# Editing a nanobody against quinol oxidase

The target is a quinol oxidase from Pseudomonadota, possibly a single domain of it: MALLFAPAPSFGAGPAEGFEAVRGPDGIQRVRVLAGSYFFRPRQIRVAAHSPVELTVVLEPGLISHDFVIDAPKAGITVHETLGEEPRVIRFMPAVPGIFEFYCSKRFLFFESHKDKGMRGVIEVVP

The starting nanobody, numbered sequentially along its chain: QVQLVESGGGSAQPGGSLRLSCAVSGSISRILDMGWFRQAPGKQRELVARIDTDFGQTNYADSVKGRFTISRDNGWNTVYLQSNSLKPEDSAVYYCNVEVLNRAKRPIEDYWGQGTQVTVSS

Predicted starting complex, target first:
């Protein structure tokens, strides 16, 4: 039996591999996000434009400070939230379809930012 | 050293069911995400279903929504795919995938099973 020659890590890297937000009876698109050093999960979140989004960001215990940032004002999304012990509920309404980055903006002096270490993801806004 | 062993594949008639299992073993500090992918000959591997371990949030490919259900045991040692109302289009090699936080370094690593064949005949 021949084994597959290509390693599996390249599979599923596209936006179709993300988590779709769950739309509640109130019409709000919800997803929960785990944050830690140096990651967000899920890394990809799909939502519809023109409907409210509610992200609940839960920071795992640790000593390193983190935040959650989306800087996309043309899409109606401007978020900068410091994360703490309690879950952080973040609300916005995407105005246009597109792919928009979220990330942690923290860095230690003279080191790579947490974003560059991998603490980032994308929100895919579909029509 | 994480090992994934898939089981439960095989042949089914259209409209039938199969339950795939993936047993996860080895030195694991924290599983973040578990899922199933599939690849038919001549096609790209595609997501079938995934579940995060902290919140139990699920995601499914459009082609399997309403027919397939991902679940896990209480210990997160085993992830399942209950595959109902099978169609010939579901024939593929199914791969289990887990994403873990490595205990020693905190990098996120993917692990893949070796695959289990599902064949739905007409």
């Amino acid at each position: 039996m021949a084994l597959l020659f290509a390693p599996a890590p390249s599979f599923g890297a596209g936006p179709a591999e993300g988590f779709e937000a769950v739309r509640g009876p109130d019409g709000i698109q919800r997803v929960r996000v785990l944050a830690g050093s140096y990651f967000f999960r899920p890394r990809q979140i799909r939502v519809a434009a023109h409907s409210p989004v509610e992200l609940t960001v839960v920071l795992e215990p640790g000593l390193i400070s983190h935040d959650f940032v989306i800087d996309a004002p043309k899409a109606g999304i401007t978020v900068h939230e410091t994360l703490g012990e309690e879950p952080r509920v973040i609300r916005f309404m995407p105005a246009v379809p597109g792919i928009f980055e979220f990330y942690c903006s923290k860095r230690f002096l003279f080191f790579e930012s947490h974003k560059d270490k991998g603490m980032r993801g994308v929100i895919e806004v579909v029509p | 050293q994480v090992q994934l062993v898939e089981s439960g594949g095989g042949s089914a008639q259209p409209g039938g069911s199969l339950r795939l299992s993936c047993a996860v073993s080895g030195s694991i500090s924290r599983i973040l995400d578990m899922g199933w992918f599939r690849q038919a000959p001549g096609k790209q591997r595609e997501l079938v279903a995934r579940i995060d371990t902290d919140f139990g949030q699920t995601n499914y490919a459009d082609s399997v929504k309403g027919r397939f259900t991902i679940s896990r045991d209480n210990g997160w040692n085993t992830v399942y795919l209950q595959s109902n109302s099978l169609k010939p289009e579901d024939s593929a090699v199914y791969y289990c995938n887990v994403e873990v936080l490595n205990r020693a370094k905190r990098p996120i690593e993917d692990y893949w099973g070796q695959g289990t064949q599902v064949t739905v005949s007409s």

Every structure and outcome here comes from computational prediction of the binding interface, with nothing measured in a lab.

Round 1. D52E, in CDR2, gives a predicted loss in affinity. The aspartate has no consistent contact with the target, and the longer glutamate only grazes target F19 as the nanobody shifts position. So little contact does not explain the loss.

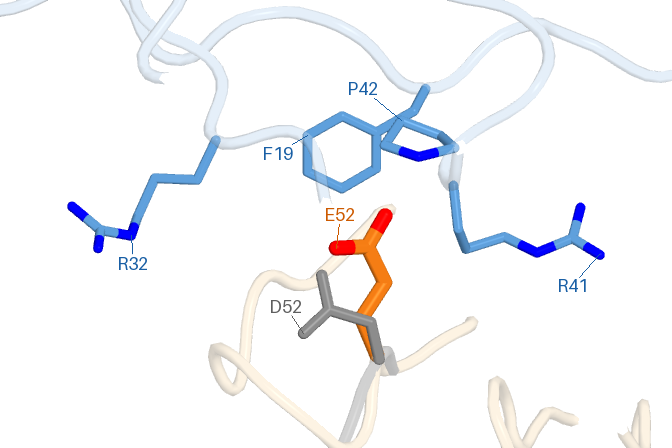
D52E near target F19, R32, R41 and P42, with the old side chain gray, the new one orange and target residues blue. These views use one predicted model apiece and draw its polar contacts as dashes; the discussion ignores those that don't recur across predictions.

Round 2. N59R, also in CDR2, leaves predicted affinity about level, so the starting design remains the baseline. Asparagine rests against target F19 and hydrogen-bonds to the backbone of target G18. Arginine touches both but loses the bond and brings its positive charge near target R46. New contacts from binder D33 and D52 to target F19 may offset those costs.

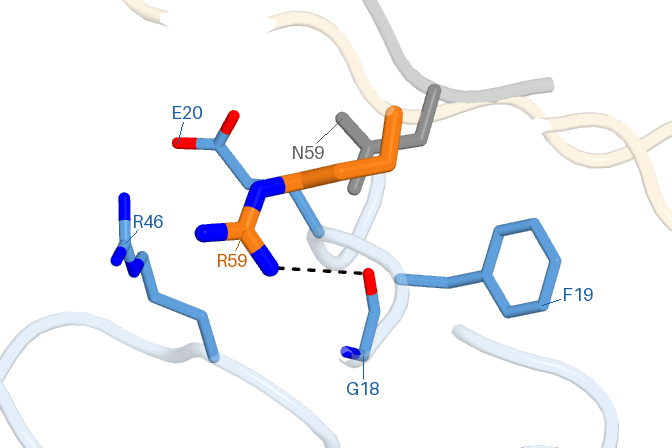
N59R beside target G18, F19, E20 and R46.

Round 3. D33G/R106P/P107L brings a predicted gain and becomes the baseline. In CDR3, L107 lies against target F39, where proline had no lasting contact, while position 106 gives up a faint touch on target S37. Position 33, in CDR1, has no stable partner before or after. Leucine suits an aromatic surface, but with three edits and a shifted pose, none can take sole credit.

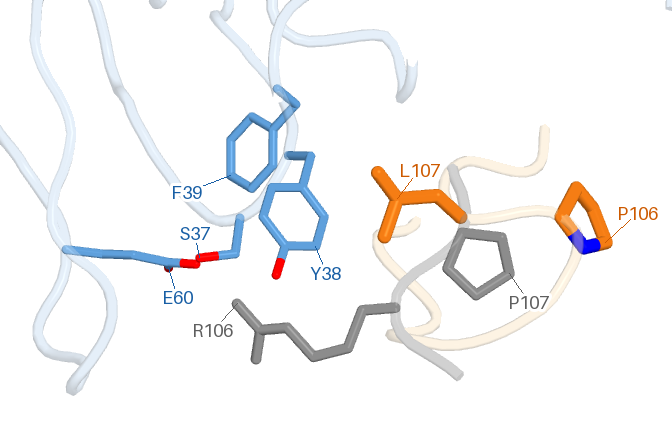
P107L and R106P near target S37, Y38, F39 and E60.

Round 4. With D54S/N59R/E99Y, predicted affinity is far lower. In the baseline, binder D54 touches target L34, N59 touches target F19, and E99 in CDR3 forms a salt bridge with target R41. The variant cannot be placed reliably on the target. Losing the salt bridge is a plausible cause, though E99Y is not tested alone.

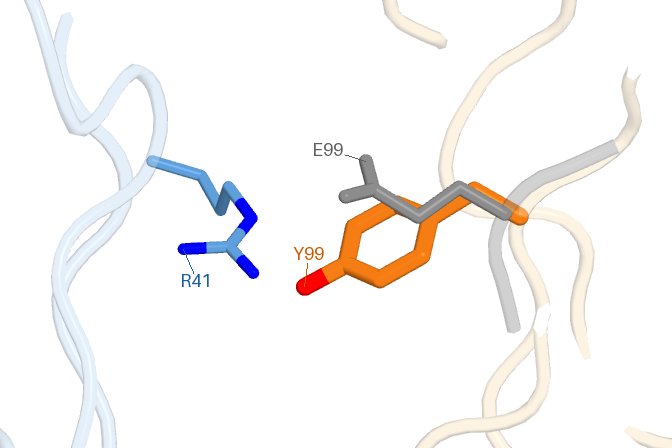
E99Y beside target R41, with the variant laid onto the earlier design's pose.

Round 5. L101F, in CDR3, yields a predicted gain and is carried forward. Leucine contacts only target F39, while the larger ring also reaches target S37 and E60, which may explain the benefit. The pose moves too: binder L32 meets target F39 and N59 meets target G18, while L107 leaves target F39 and I108 leaves target R41. Binder R50 ends up near the like-charged target R41.

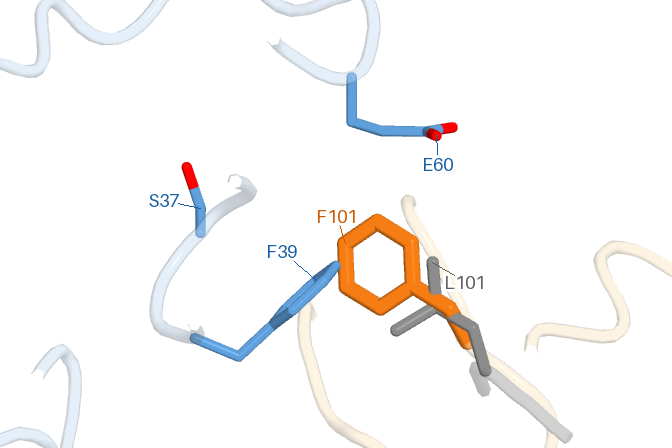
L101F among target S37, F39 and E60.

Round 6. F55L/Q57M/F101L produces a large predicted loss. In the baseline's CDR2, F55 covers target R32, V33, L34 and V58, all on strands, while Q57 lies against target F19 and R32 and hydrogen-bonds to the latter's backbone. The edits remove two aromatic rings and a polar amide at once, and no trustworthy pose remains to show which matters most.

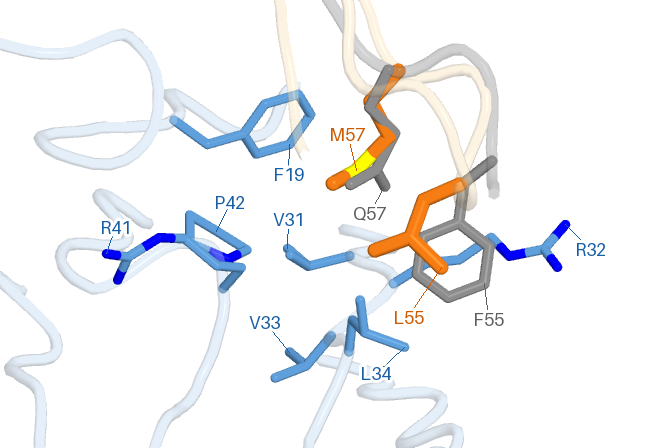
Q57M and F55L near target F19, R32, V33 and L34.

Round 7. Predicted affinity is higher with D54E/F101L/K105E, the new baseline. Binder E54 keeps the contact with target L34, L101 again touches only target F39, and position 105 stays free of regular contact. As the pose shifts, binder R50 leaves target R41, settles against target P15 and G18, and bonds to the G18 backbone, which binder N59 releases. Easing that charge repulsion may help, although no edit is isolated. Since F101L is tolerated here, the CDR2 edits look more responsible for round 6.

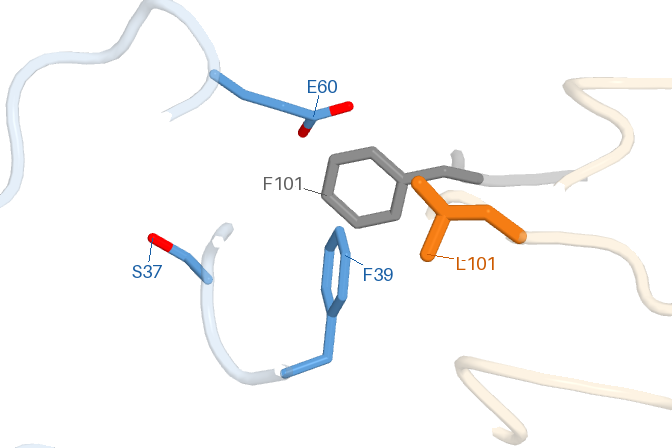
F101L beside target S37, F39 and E60.

Round 8. L32I, in CDR1, leads to a large predicted loss. Leucine brushes target A16, L34 and R41, whereas isoleucine sits more firmly against that arginine. Branching closer to the backbone may suit the binder's loop poorly, but the contacts do not account for so large a drop.

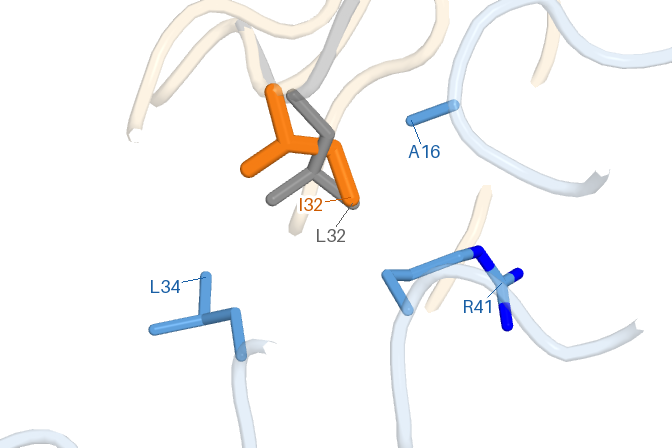
L32I near target A16, L34 and R41.

Round 9. Q57P sends predicted affinity far lower. Glutamine contacts target F19 and R32 and bonds to the R32 backbone, while the proline variant has no dependable pose. Proline lacks both the side-chain amide and a backbone NH, so it could disrupt hydrogen bonding as well as the shape of CDR2.

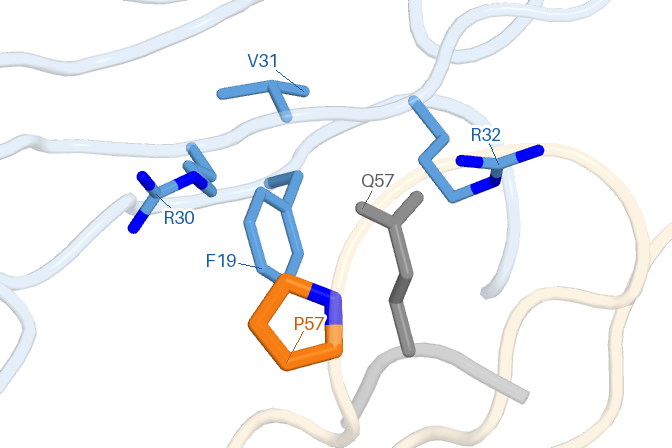
Q57P laid onto the earlier design's pose, near target F19, R30, V31 and R32.

Round 10. For M34V/F55W/N97F, the result is a large predicted loss. Beforehand, binder M34 skims target P15, N97 rests on that same proline, and F55 fills the patch around target L34. The variant's placement is uncertain. Bigger rings at 55 and 97 might crowd these sites, but their effects cannot be separated from each other or from M34V.

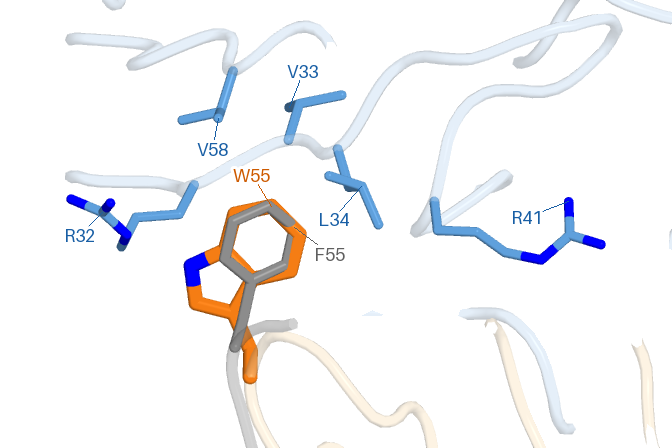
F55W with target R32, V33, L34, R41 and V58.

Round 11. R30Y/Q57I/L107Y makes predicted affinity much lower. Binder R30, in CDR1, forms a salt bridge with target E60 that tyrosine cannot make, and isoleucine removes the amide beside target R32. Binder L107 has less to lose, being only lightly in touch with target S37, Y38 and F39. No reliable pose emerges, so blaming the first two edits is an inference.

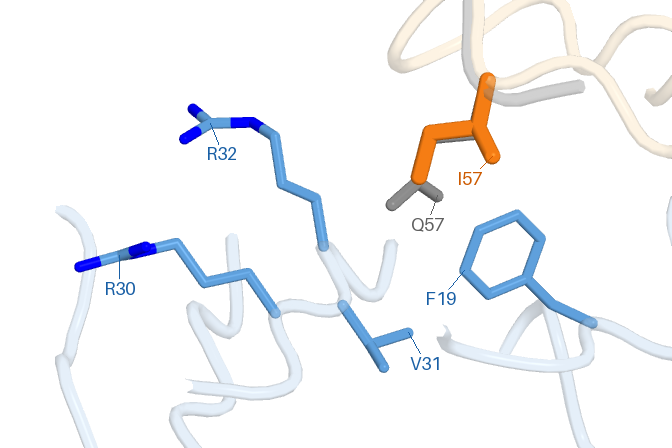
Q57I overlaid on the earlier design's pose, beside target F19, R30, V31 and R32.

Round 12. F55L/E99L/I108W comes with a large predicted loss. In the baseline, binder E99 touches target P15, pairs with target R41 and bonds to the backbone of target A16 and E17, despite the latter's nearby negative charge. Leucine can supply neither the charge nor side-chain hydrogen bonds. The other edits shrink F55 and enlarge I108, which lies against target F39 and R41. Without a credible pose, all three remain suspects.

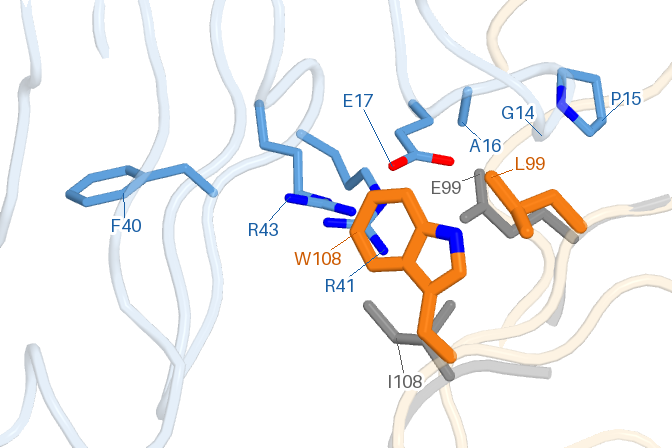
E99L and I108W laid onto the earlier design's pose, near target P15, A16, E17 and R41.

Round 13. L107I makes little difference to predicted affinity and is not kept. Leucine's glancing contacts with target S37, Y38 and F39 fade, while binder R103 gains a salt bridge with target E60. Position 107 appears peripheral in this pose.

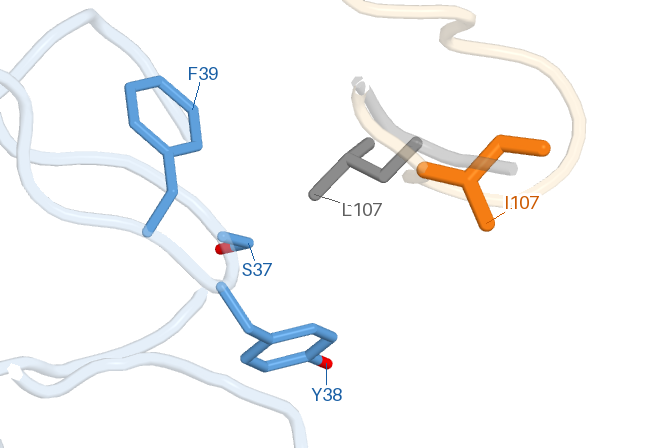
L107I near target S37, Y38 and F39.

Round 14. After N97D, predicted affinity is essentially unchanged, and the baseline stands. Both side chains sit against target P15, and binder E99 adds a contact with target G14. Their similar shapes probably let this contact survive the added charge.

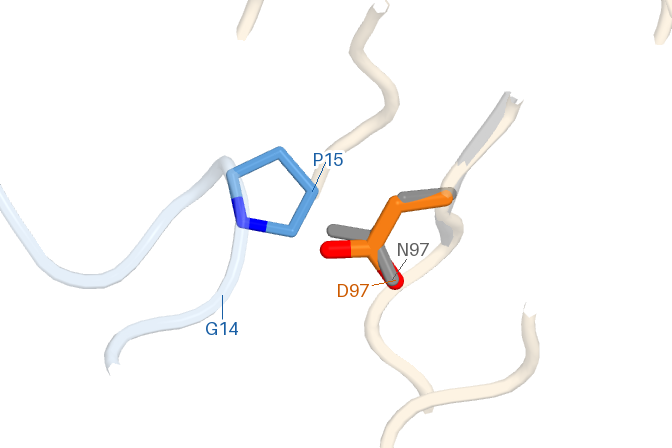
N97D beside target G14 and P15, with the old binder laid onto the new pose.

Round 15. Q57D causes a large predicted loss. No convincing pose replaces glutamine's hold on target F19 and R32. Aspartate is shorter and charged, which suggests that polarity alone is not enough at this position.

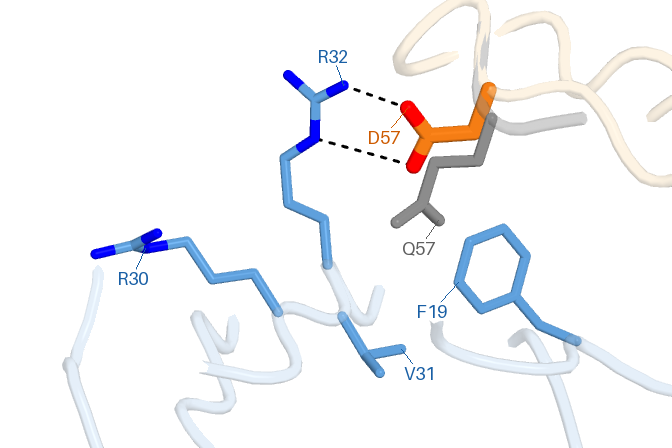
Q57D with target F19, R30, V31 and R32.

Round 16. With G33D/E54T/T58K, predicted affinity falls sharply. Binder T54 still meets target L34, position 58 loses a light touch on target F19, and position 33 goes from skimming target P15 and A16 to skimming F19. In the shifted pose, binder R50 loses its grip on target P15 and G18, and new contacts such as binder L47 on target E17 apparently fail to compensate. Glycine may leave room for this target loop, though G33D is not isolated.

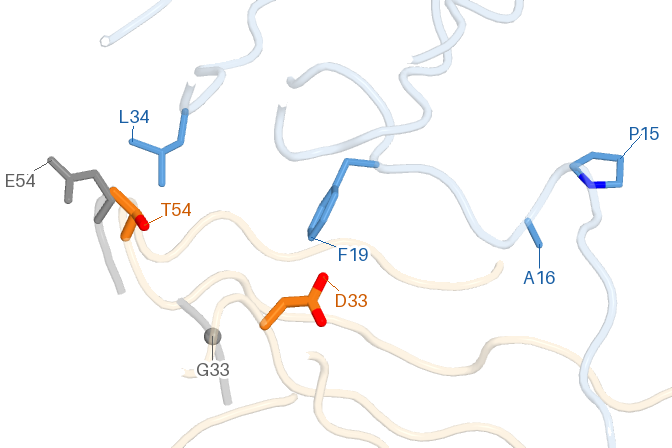
E54T and G33D near target P15, A16, F19 and L34.

Round 17. G35N/R50Y/L107V results in a large predicted loss. Binder R50 hydrogen-bonds to the backbone of target G12, G14 and G18, whereas tyrosine merely grazes target E17, G18 and P42. Positions 35 and 107 lose their faint contacts, the pose moves, and binder E99 drops its bond to target E17. Losing arginine's several hydrogen-bond donors seems the likeliest cause, but the other edits may contribute.

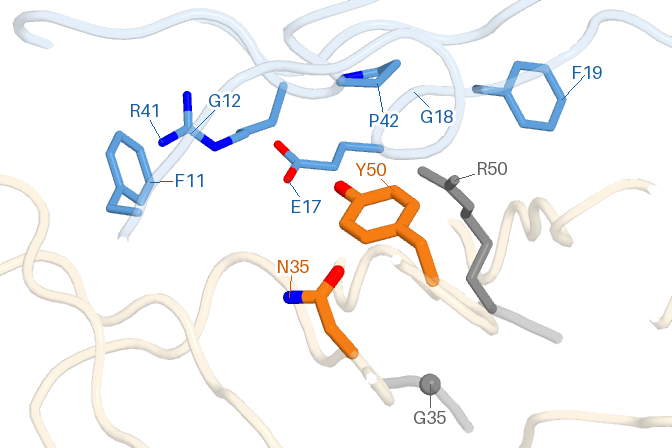
R50Y and G35N among target G12, E17, G18, F19 and P42.

Round 18. Q57M leaves predicted affinity far lower. Methionine roughly matches the length of the glutamine that contacts target F19 and R32, yet the variant has no well-defined pose. Together with the proline and aspartate results, this suggests that the site needs both glutamine's reach and its neutral amide.

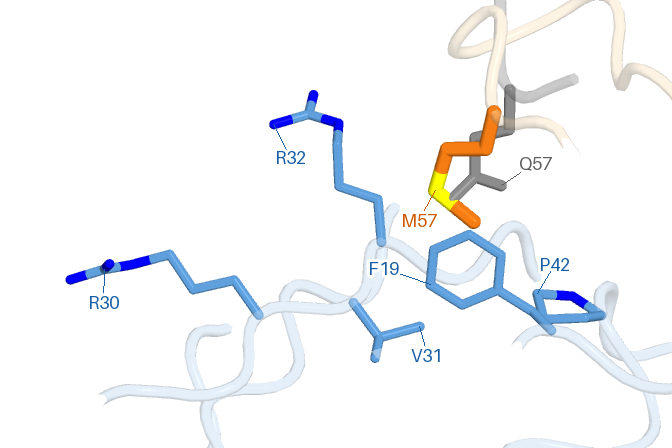
Q57M beside target F19, V31, R32 and P42.

The best design is the baseline from round 7, with a confidently modelled interface and far higher predicted affinity than the start. It carries D33G/D54E/K105E/R106P/P107L: QVQLVESGGGSAQPGGSLRLSCAVSGSISRILGMGWFRQAPGKQRELVARIDTEFGQTNYADSVKGRFTISRDNGWNTVYLQSNSLKPEDSAVYYCNVEVLNRAEPLIEDYWGQGTQVTVSS

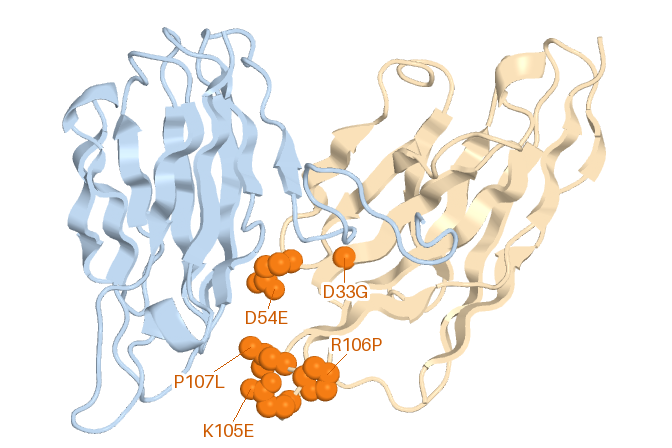
The final complex, with the target pale blue, the binder pale orange and side chains that differ from the start as orange spheres.

The predictions favor a binder that holds both the target's strands and its glycine-rich stretch from G12 to G18. On the strands, that means phenylalanine at binder position 55 and glutamine at 57, the preference best supported by single edits. Along the glycine-rich stretch, binder R50 and E99 bond to the target's backbone, and E99 also pairs with target R41. Hydrophobic side chains at binder 101 and 108 cover target F39, and a positive charge at binder 30 meets target E60. Support for positions 30, 50, 55, 99 and 108 rests on modelled contacts and combined edits.

There is room for leucine or isoleucine at binder 107, asparagine or aspartate at 97, and, depending on the accompanying edits, leucine or phenylalanine at 101. The predictions argue against replacing Q57 or putting isoleucine at 32 and, less directly, against resizing F55, enlarging G33 or removing the charges at binder 30, 50 and 99.